Scientist: The target is a ribosomal subunit interface protein from Chryseobacterium, possibly just one domain of it: MFDLPIEKAKILKQKTEDFKTKLNQEFITHSSSDKSIEIKISILGNIKEINTTASVDITHIIPLLNEAINEAKSIYEIRLAEMYQQEMKNLWNG

The starting design is a nanobody: DVQLQASGGGSVQAGGSLRLSCVASQNIDDKTFGGWYRQVPGSQRERVALIYGEATLYAGSVEGRFTISRDNAKNSIYLQMNNLKPEDSAVYYCRALFDRFYWGQGTQVTVSS

Backbone model:
């Protein structure tokens, strides 16, 4: 970013937004140990589904939600780093 | 279910080195998210290192001293720990994403002054 010309910076910004949109369509599932609660969450951190096989107390779901969010965040961070590495190569070489 | 077997812990003096290994029961490749975490008693597990494709990320406290790597042929994720300090003492856990995240069993690392 530091020596990046303004037009290449605009391209990188747009590619970053497109990548985030892509990541919001990729999902992981986080489950309780007995699998009675399953949380489907996008890599961008948006919760899409919570499925249960039994009535559960909402306070028991909160820790699982936080775990799912942290899992998605960890994937997001390294996927974004990989995308930037590839895009910086493309912008400077082509 | 995927099994992750972590090993390689032990006791070393400060300044020493250890290499942790994590073997998966399922094939891994460049699209397998992997990582190492550590936990001291009374605290939450903390992220130490992540790997995905060619990209790696490290906690600031270990950057420059620890190296995460992956060997797809051996279904393994490694953590090379150099210049160890007493504050690196913890139980270390590997983690990998397949259909969902899996944890390995912990391996104890103890660094003496």
């Amino acid at each position: 970013m530091f020596d990046l010309p303004i037009e290449k910076a605009k391209i990188l910004k747009q590619k970053t937004e497109d990548f985030k949109t892509k990541l919001n369509q990729e999902f992981i599932t986080h489950s309780s140990s007995d699998k009675s609660i399953e949380i489907k969450i996008s890599i961008l951190g948006n919760i899409k589904e919570i499925n249960t096989t039994a009535s559960v107390d909402i306070t028991h779901i909160i820790p699982l939600l936080n775990e799912a969010i942290n899992e998605a965040k960890s994937i997001y961070e390294i996927r974004l780093a990989e995308m930037y590495q590839q895009e910086m190569k493309n912008l400077w070489n082509g | 279910d995927v099994q992750l077997q972590a090993s390689g812990g032990g006791s070393v003096q400060a300044g020493g080195s250890l290499r942790l290994s994590c073997v998966a029961s399922q094939n891994i490749d460049d699209k397998t998210f992997g990582g190492w975490y550590r936990q001291v008693p009374g605290s939450q597990r903390e992220r130490v290192a992540l790997i995905y494709g060619e990209a790696t990320l490290y906690a600031g406290s270990v950057e420059g001293r620890f190296t995460i790597s992956r060997d797809n042929a051996k279904n393994s994720i490694y953590l090379q720990m150099n210049n160890l300090k007493p504050e690196d003492s913890a139980v270390y856990y590997c983690r990998a994403l397949f259909d969902r995240f899996y944890w390995g069993q912990g391996t104890q690392v103890t660094v003496s002054s």

How does it sit on the target?

Colleague: The structures and binding outcomes here are all computer predictions, not measurements. Numbering runs sequentially along each chain, with no antibody scheme. The binder mainly covers a helical face, with its Phe33, Tyr52, Leu57, Leu97 and Phe101 gathered around the target's hydrophobic Ile75 and Ile78. Binder Arg47, in the framework, forms a salt bridge with target Glu77, as binder Arg95 does with target Glu71.

Scientist: With that as the parent, what does Y52N+E54R do?

Colleague: Predicted affinity falls sharply. In the parent's CDR2 loop, Tyr52 lies against target Ile78, Arg79 and Glu82, while binder Glu54 just grazes that glutamate. The mutant cannot be placed reliably, so its contacts are unknown. Losing the ring or reversing the charge could each be costly.

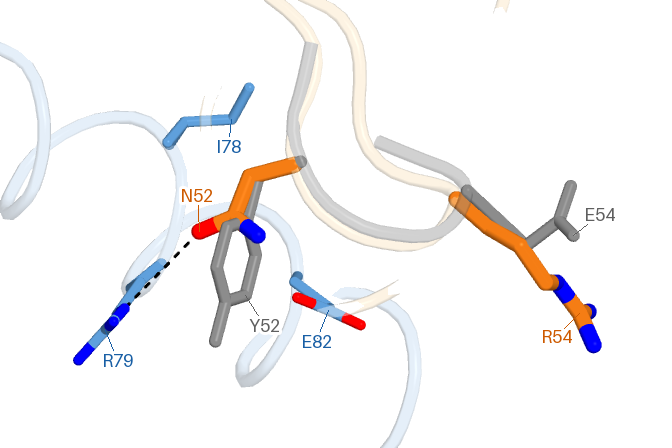
Y52N+E54R is shown near target Ile78, Arg79 and Glu82, with old side chains gray, new ones orange and target residues blue. Throughout, dashed lines are the polar contacts of just the one model drawn; only those that persist from model to model count as bonds in the text.

Scientist: What about F33L+L50N?

Colleague: It brings a large predicted gain and becomes the parent. In CDR1, Leu33 keeps the phenylalanine's contacts with target Ile75 and Ile78 but leaves Ser74. In CDR2, Leu50 also rested on that serine, whereas Asn50 only brushes target Ile78. Binder Arg95 trades its salt bridge with target Glu71 for a hydrogen bond to target Ser74. Binder Asp1 pairs with target Lys35, and binder Asp99 gains a backbone hydrogen bond with target Thr29. Less bulk near the serine may let the loops settle better, though neither mutation can be credited alone.

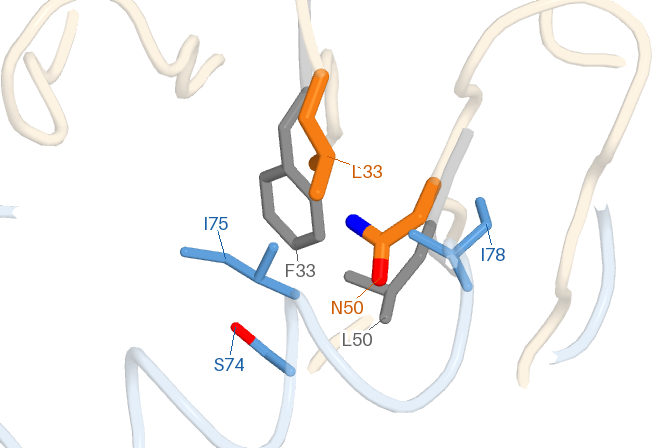
F33L+L50N is shown with target Ser74, Ile75 and Ile78.

Scientist: How does Y52F fare?

Colleague: Predicted affinity is lower. Phenylalanine still covers target Ile78, Arg79 and Glu82, but the tyrosine's hydrogen bond to that arginine is gone. The links from binder Asp1 to target Lys35 and binder Asp99 to target Thr29 also disappear. The hydroxyl probably helps hold the binder in position.

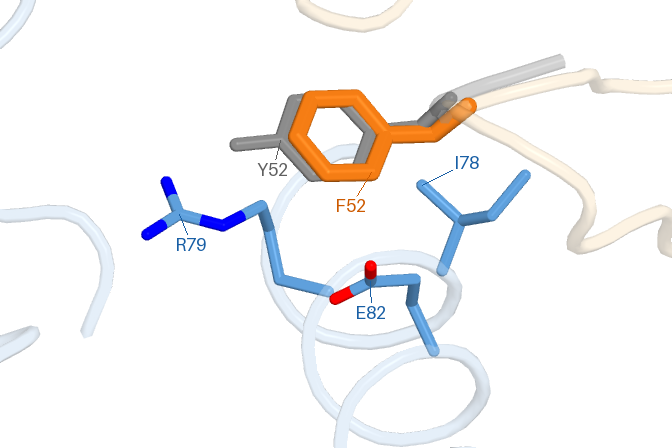
Y52F is shown with target Ile78, Arg79 and Glu82.

Scientist: And A55S, also in CDR2?

Colleague: That is expected to hurt badly. Serine keeps the alanine's contact with target Glu82 and adds a hydrogen bond to target Gln85, so the contacts don't explain the loss. In general, a new hydrogen bond need not repay the cost of taking a polar group out of water.

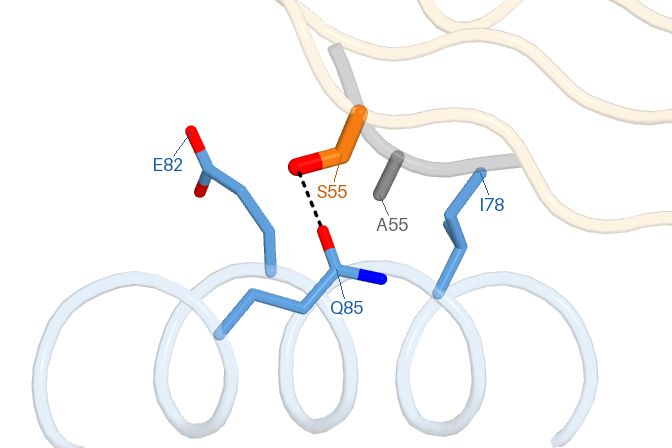
A55S appears beside target Ile78, Glu82 and Gln85.

Scientist: What happens with Y52W+R100H?

Colleague: Predicted affinity is far lower. The parent's Tyr52 hydrogen-bonds to target Arg79, and its Arg100, in CDR3, lies along target Thr29 and hydrogen-bonds to target Ser31. No dependable arrangement emerges for the mutant. Tryptophan may be too bulky or histidine too short, but their effects cannot be separated.

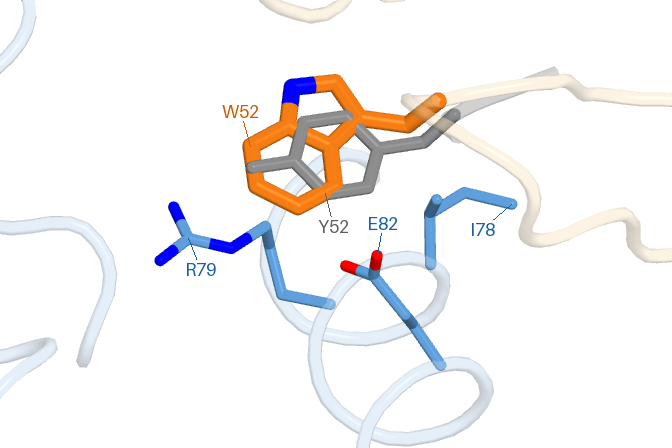
Y52W is shown with target Ile78, Arg79 and Glu82.

Scientist: And Y52K?

Colleague: It gives a predicted loss. Lysine still touches target Ile78 and forms a salt bridge with target Glu82, but it puts a positive charge beside target Arg79, where tyrosine had a hydrogen bond. Binder Ala55 and Leu57 gain contacts, while binder Asp1, Leu97 and Asp99 lose theirs with target Lys35, Ile28 and Thr29, respectively. The new salt bridge apparently cannot make up for the missing tyrosine and the nearby repulsion.

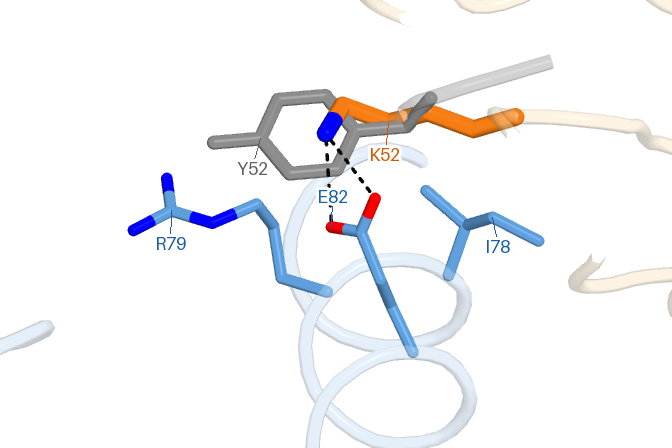
Y52K appears beside target Ile78, Arg79 and Glu82.

Scientist: What does L57I do?

Colleague: Predicted affinity rises, and this mutant becomes the parent. Both side chains at this CDR2 position rest against target Glu77 and Ile78, and binder Asp1 loses its salt bridge with target Lys35. The contacts don't account for the gain, though isoleucine branches closer to the backbone and might fit this surface better.

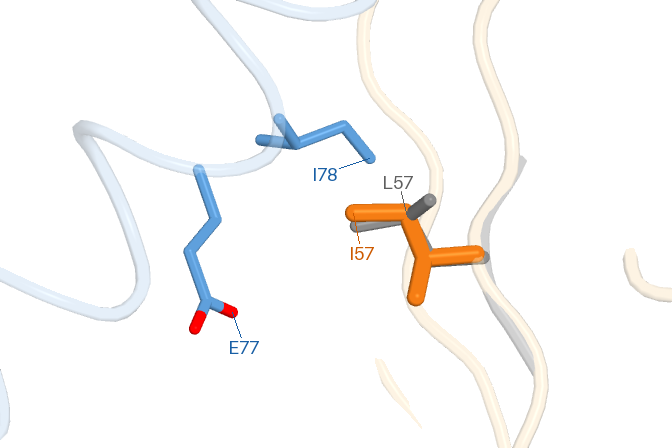
L57I is shown with target Glu77 and Ile78.

Scientist: How about N50E?

Colleague: It is expected to help, so it is carried forward. Binder Asn50 only skims target Ile78, and Glu50 lightly touches both that residue and target Ser74. No new salt bridge or hydrogen bond appears, leaving the reason unclear. A longer polar side chain may simply suit this spot.

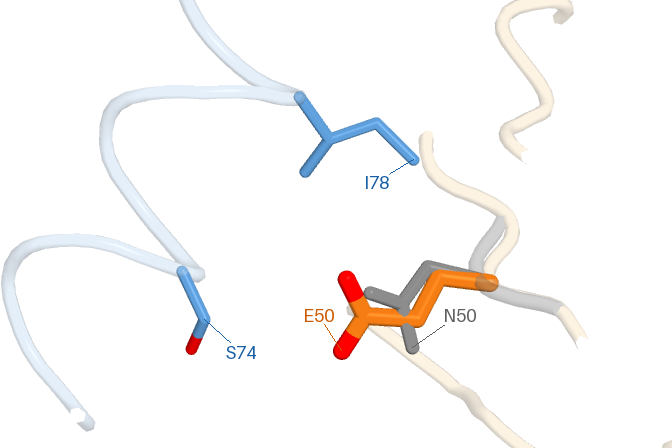
N50E is shown with target Ser74 and Ile78.

Scientist: What comes of D29S, in CDR1?

Colleague: Predicted affinity is about the same, and the parent stays. Neither aspartate nor serine makes lasting contact with the target from here, which probably explains why removing the charge matters so little.

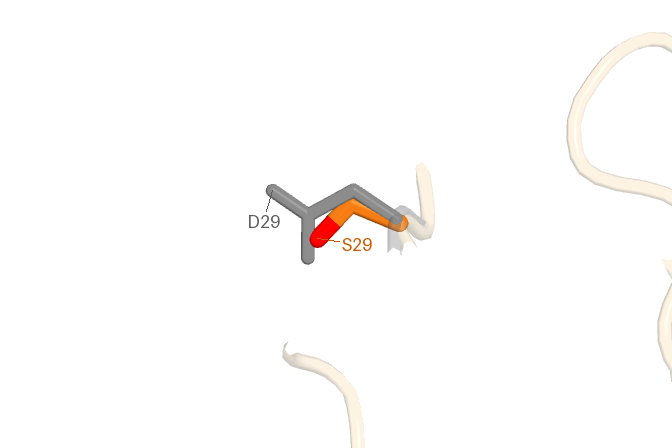
D29S is shown with no target residue close enough to draw.

Scientist: And E50M?

Colleague: Predicted affinity falls. Methionine settles against target Ser74 and Ile78, which glutamate only grazed, but binder Arg95 loses its hydrogen bond to that serine. The bond was also absent in the starting design, where binder Leu50 lay against the same serine. A hydrophobic side chain here may therefore get in the arginine's way, so more contact isn't necessarily better.

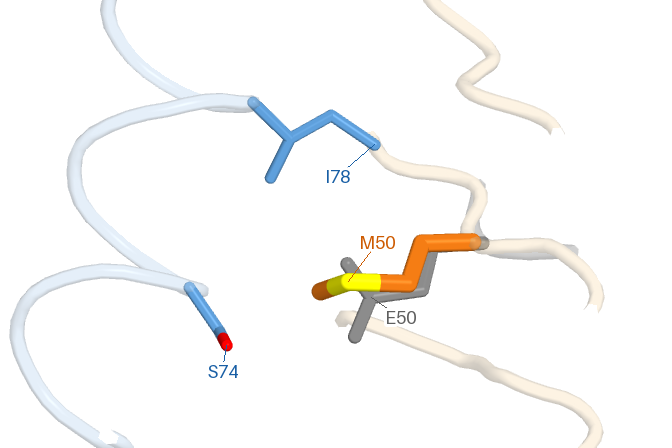
E50M appears beside target Ser74 and Ile78.

Scientist: How does E54Q+R100K compare with the parent?

Colleague: It is a large predicted loss. In this parent, Glu54 forms a salt bridge with target Lys89, while neutral glutamine only brushes target Glu82 and Gln85. Binder Arg100 lies along target Thr29, hydrogen-bonds to target Ser31 and pairs with target Glu38. Lysine keeps only the arginine's unfavorable closeness to target Lys35, and binder Asp99 loses its backbone bond too. Both mutations remove plausible anchors, so either could be responsible.

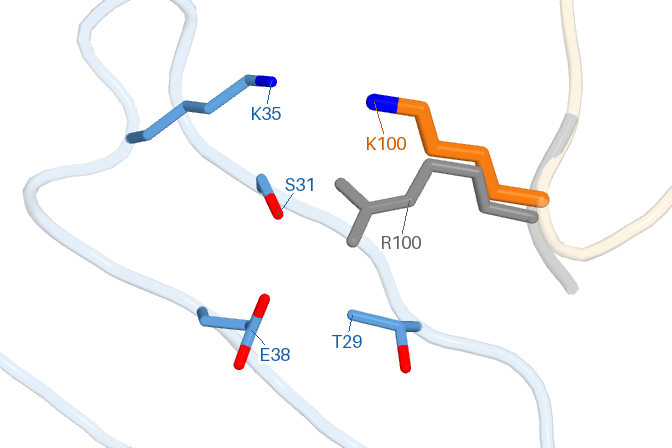
R100K is shown with target Thr29, Ser31, Lys35 and Glu38.

Scientist: What about L33F+F101A?

Colleague: Predicted affinity falls steeply. The binder's restored Phe33 meets target Ile75 and Ile78, as leucine does. In CDR3, Phe101 covers target Glu71 and Ile75, whereas alanine scarcely reaches the glutamate and misses the isoleucine. That lost coverage is a likely contributor, although this mutant doesn't isolate it.

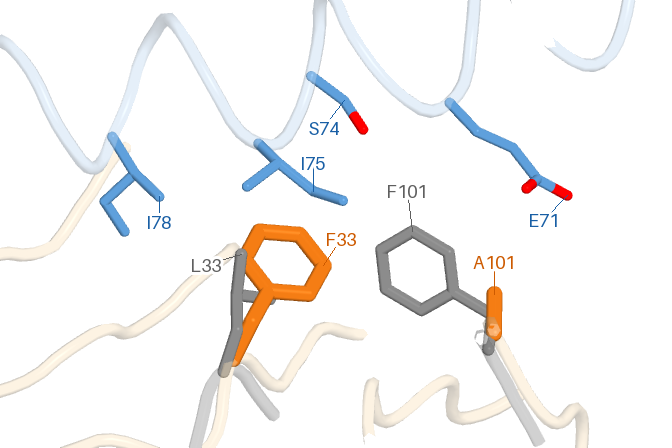
L33F+F101A is shown with target Glu71, Ser74, Ile75 and Ile78.

Scientist: What does R100F do?

Colleague: This one is expected to hurt a great deal. The ring still lies against target Thr29, but it cannot reproduce arginine's hydrogen bond to target Ser31 or salt bridge with target Glu38. The backbone bond from binder Asp99 goes as well. Those polar links seem to be worth much more than relief from the like charge of target Lys35.

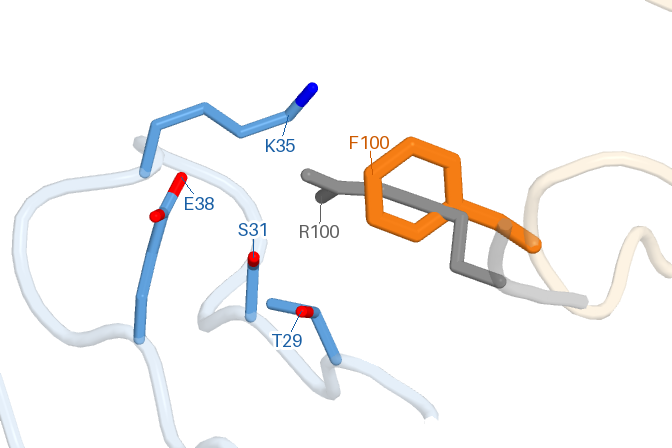
R100F appears beside target Thr29, Ser31, Lys35 and Glu38.

Scientist: And F101V?

Colleague: Predicted affinity is much lower. Valine keeps the contact with target Glu71 but, unlike phenylalanine, does not reach target Ile75. With no other mutation involved, this suggests that the position needs a side chain large enough to cover that hydrophobic residue.

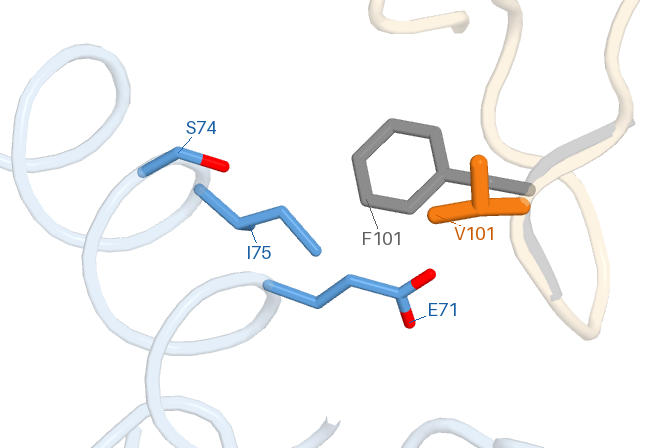
F101V is shown with target Glu71, Ser74 and Ile75.

Scientist: How does D99N fare?

Colleague: Predicted affinity is essentially unchanged, so the parent keeps Asp99. Asparagine makes the same hydrogen bond from CDR3 to target Thr29, presumably because it joins backbone to backbone. Binder Arg100 loses both its salt bridge with target Glu38 and its proximity to target Lys35, an attraction and a repulsion that may roughly cancel.

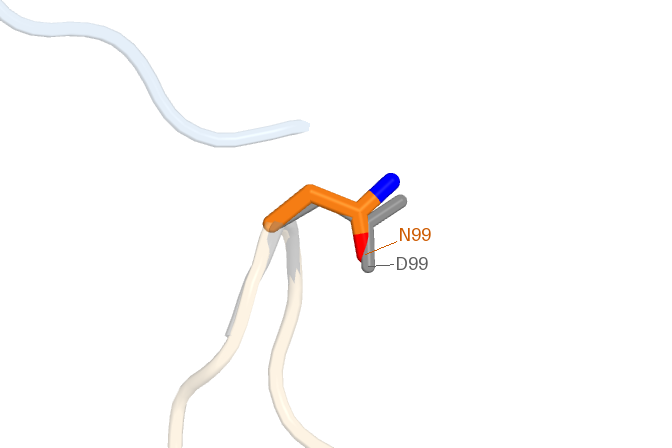
D99N is shown with no target residue near enough to draw.

Scientist: What happens with R100Y+F101V?

Colleague: It brings a heavy predicted loss. The parent's Arg100 reaches target Thr29, Ser31 and Glu38, and its Phe101 covers target Glu71 and Ile75. The mutant's placement is too uncertain to describe new contacts. F101V alone is already expected to hurt greatly, so tyrosine's share is unknown.

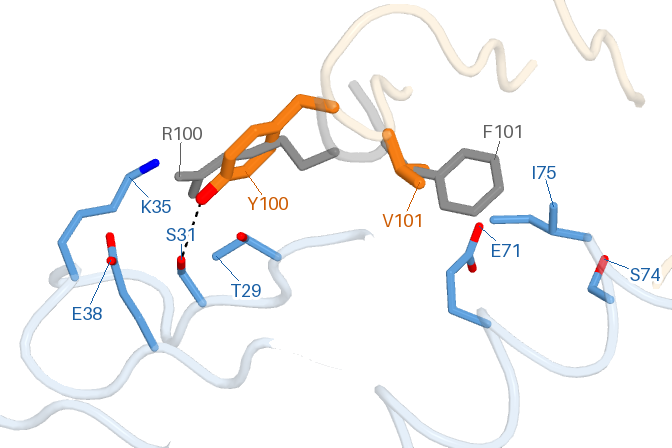
R100Y+F101V is shown with target Thr29, Ser31, Lys35, Glu38, Glu71, Ser74 and Ile75.

Scientist: Which design is best overall?

Colleague: The one carrying F33L+L50E+L57I, with position 50 reached by way of asparagine. Its predicted affinity is far higher than the starting design's, and its interface is modelled with confidence. Its sequence is: DVQLQASGGGSVQAGGSLRLSCVASQNIDDKTLGGWYRQVPGSQRERVAEIYGEATIYAGSVEGRFTISRDNAKNSIYLQMNNLKPEDSAVYYCRALFDRFYWGQGTQVTVSS

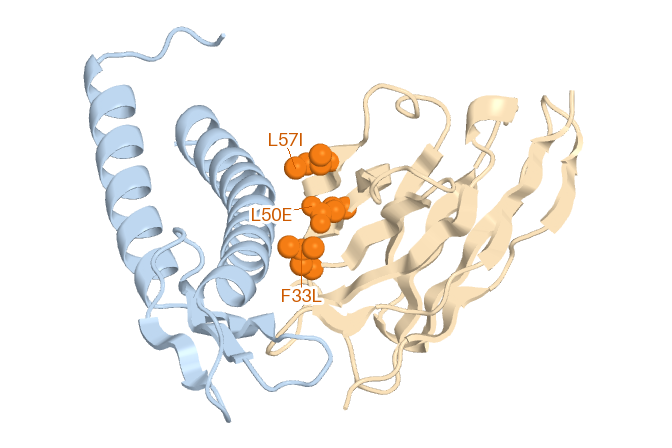
The whole final complex is shown with the target pale blue, the binder pale orange and side chains that differ from the start as orange spheres.

Scientist: So what does this target want from a binder?

Colleague: The predictions favor hydrophobic cover over the target's helical Ile75 and Ile78, supplied by binder Leu33, Tyr52, Ile57, Leu97 and Phe101. At binder position 52 they favor tyrosine, which offers both a ring and a hydrogen bond to target Arg79. Position 101 does better with a large aromatic side chain, 57 with isoleucine than leucine, and 55 with alanine than serine. The evidence for Leu33 comes only from paired mutations. At position 50, lightly touching glutamate is preferred, perhaps because it leaves target Ser74 available to binder Arg95.

On the target's strands, they favor binder Arg100, whose long polar side chain reaches target Ser31 and Glu38, beside a backbone bond from binder position 99 to target Thr29. The best design also has salt bridges from binder Arg47 to target Glu77 and binder Glu54 to target Lys89, though neither is tested alone.

The predictions tolerate serine at binder position 29 and asparagine at 99. They argue against replacing Tyr52 or Arg100, even with similar residues, shrinking Phe101, adding a hydroxyl at 55, or filling position 50 with a hydrophobic side chain such as methionine.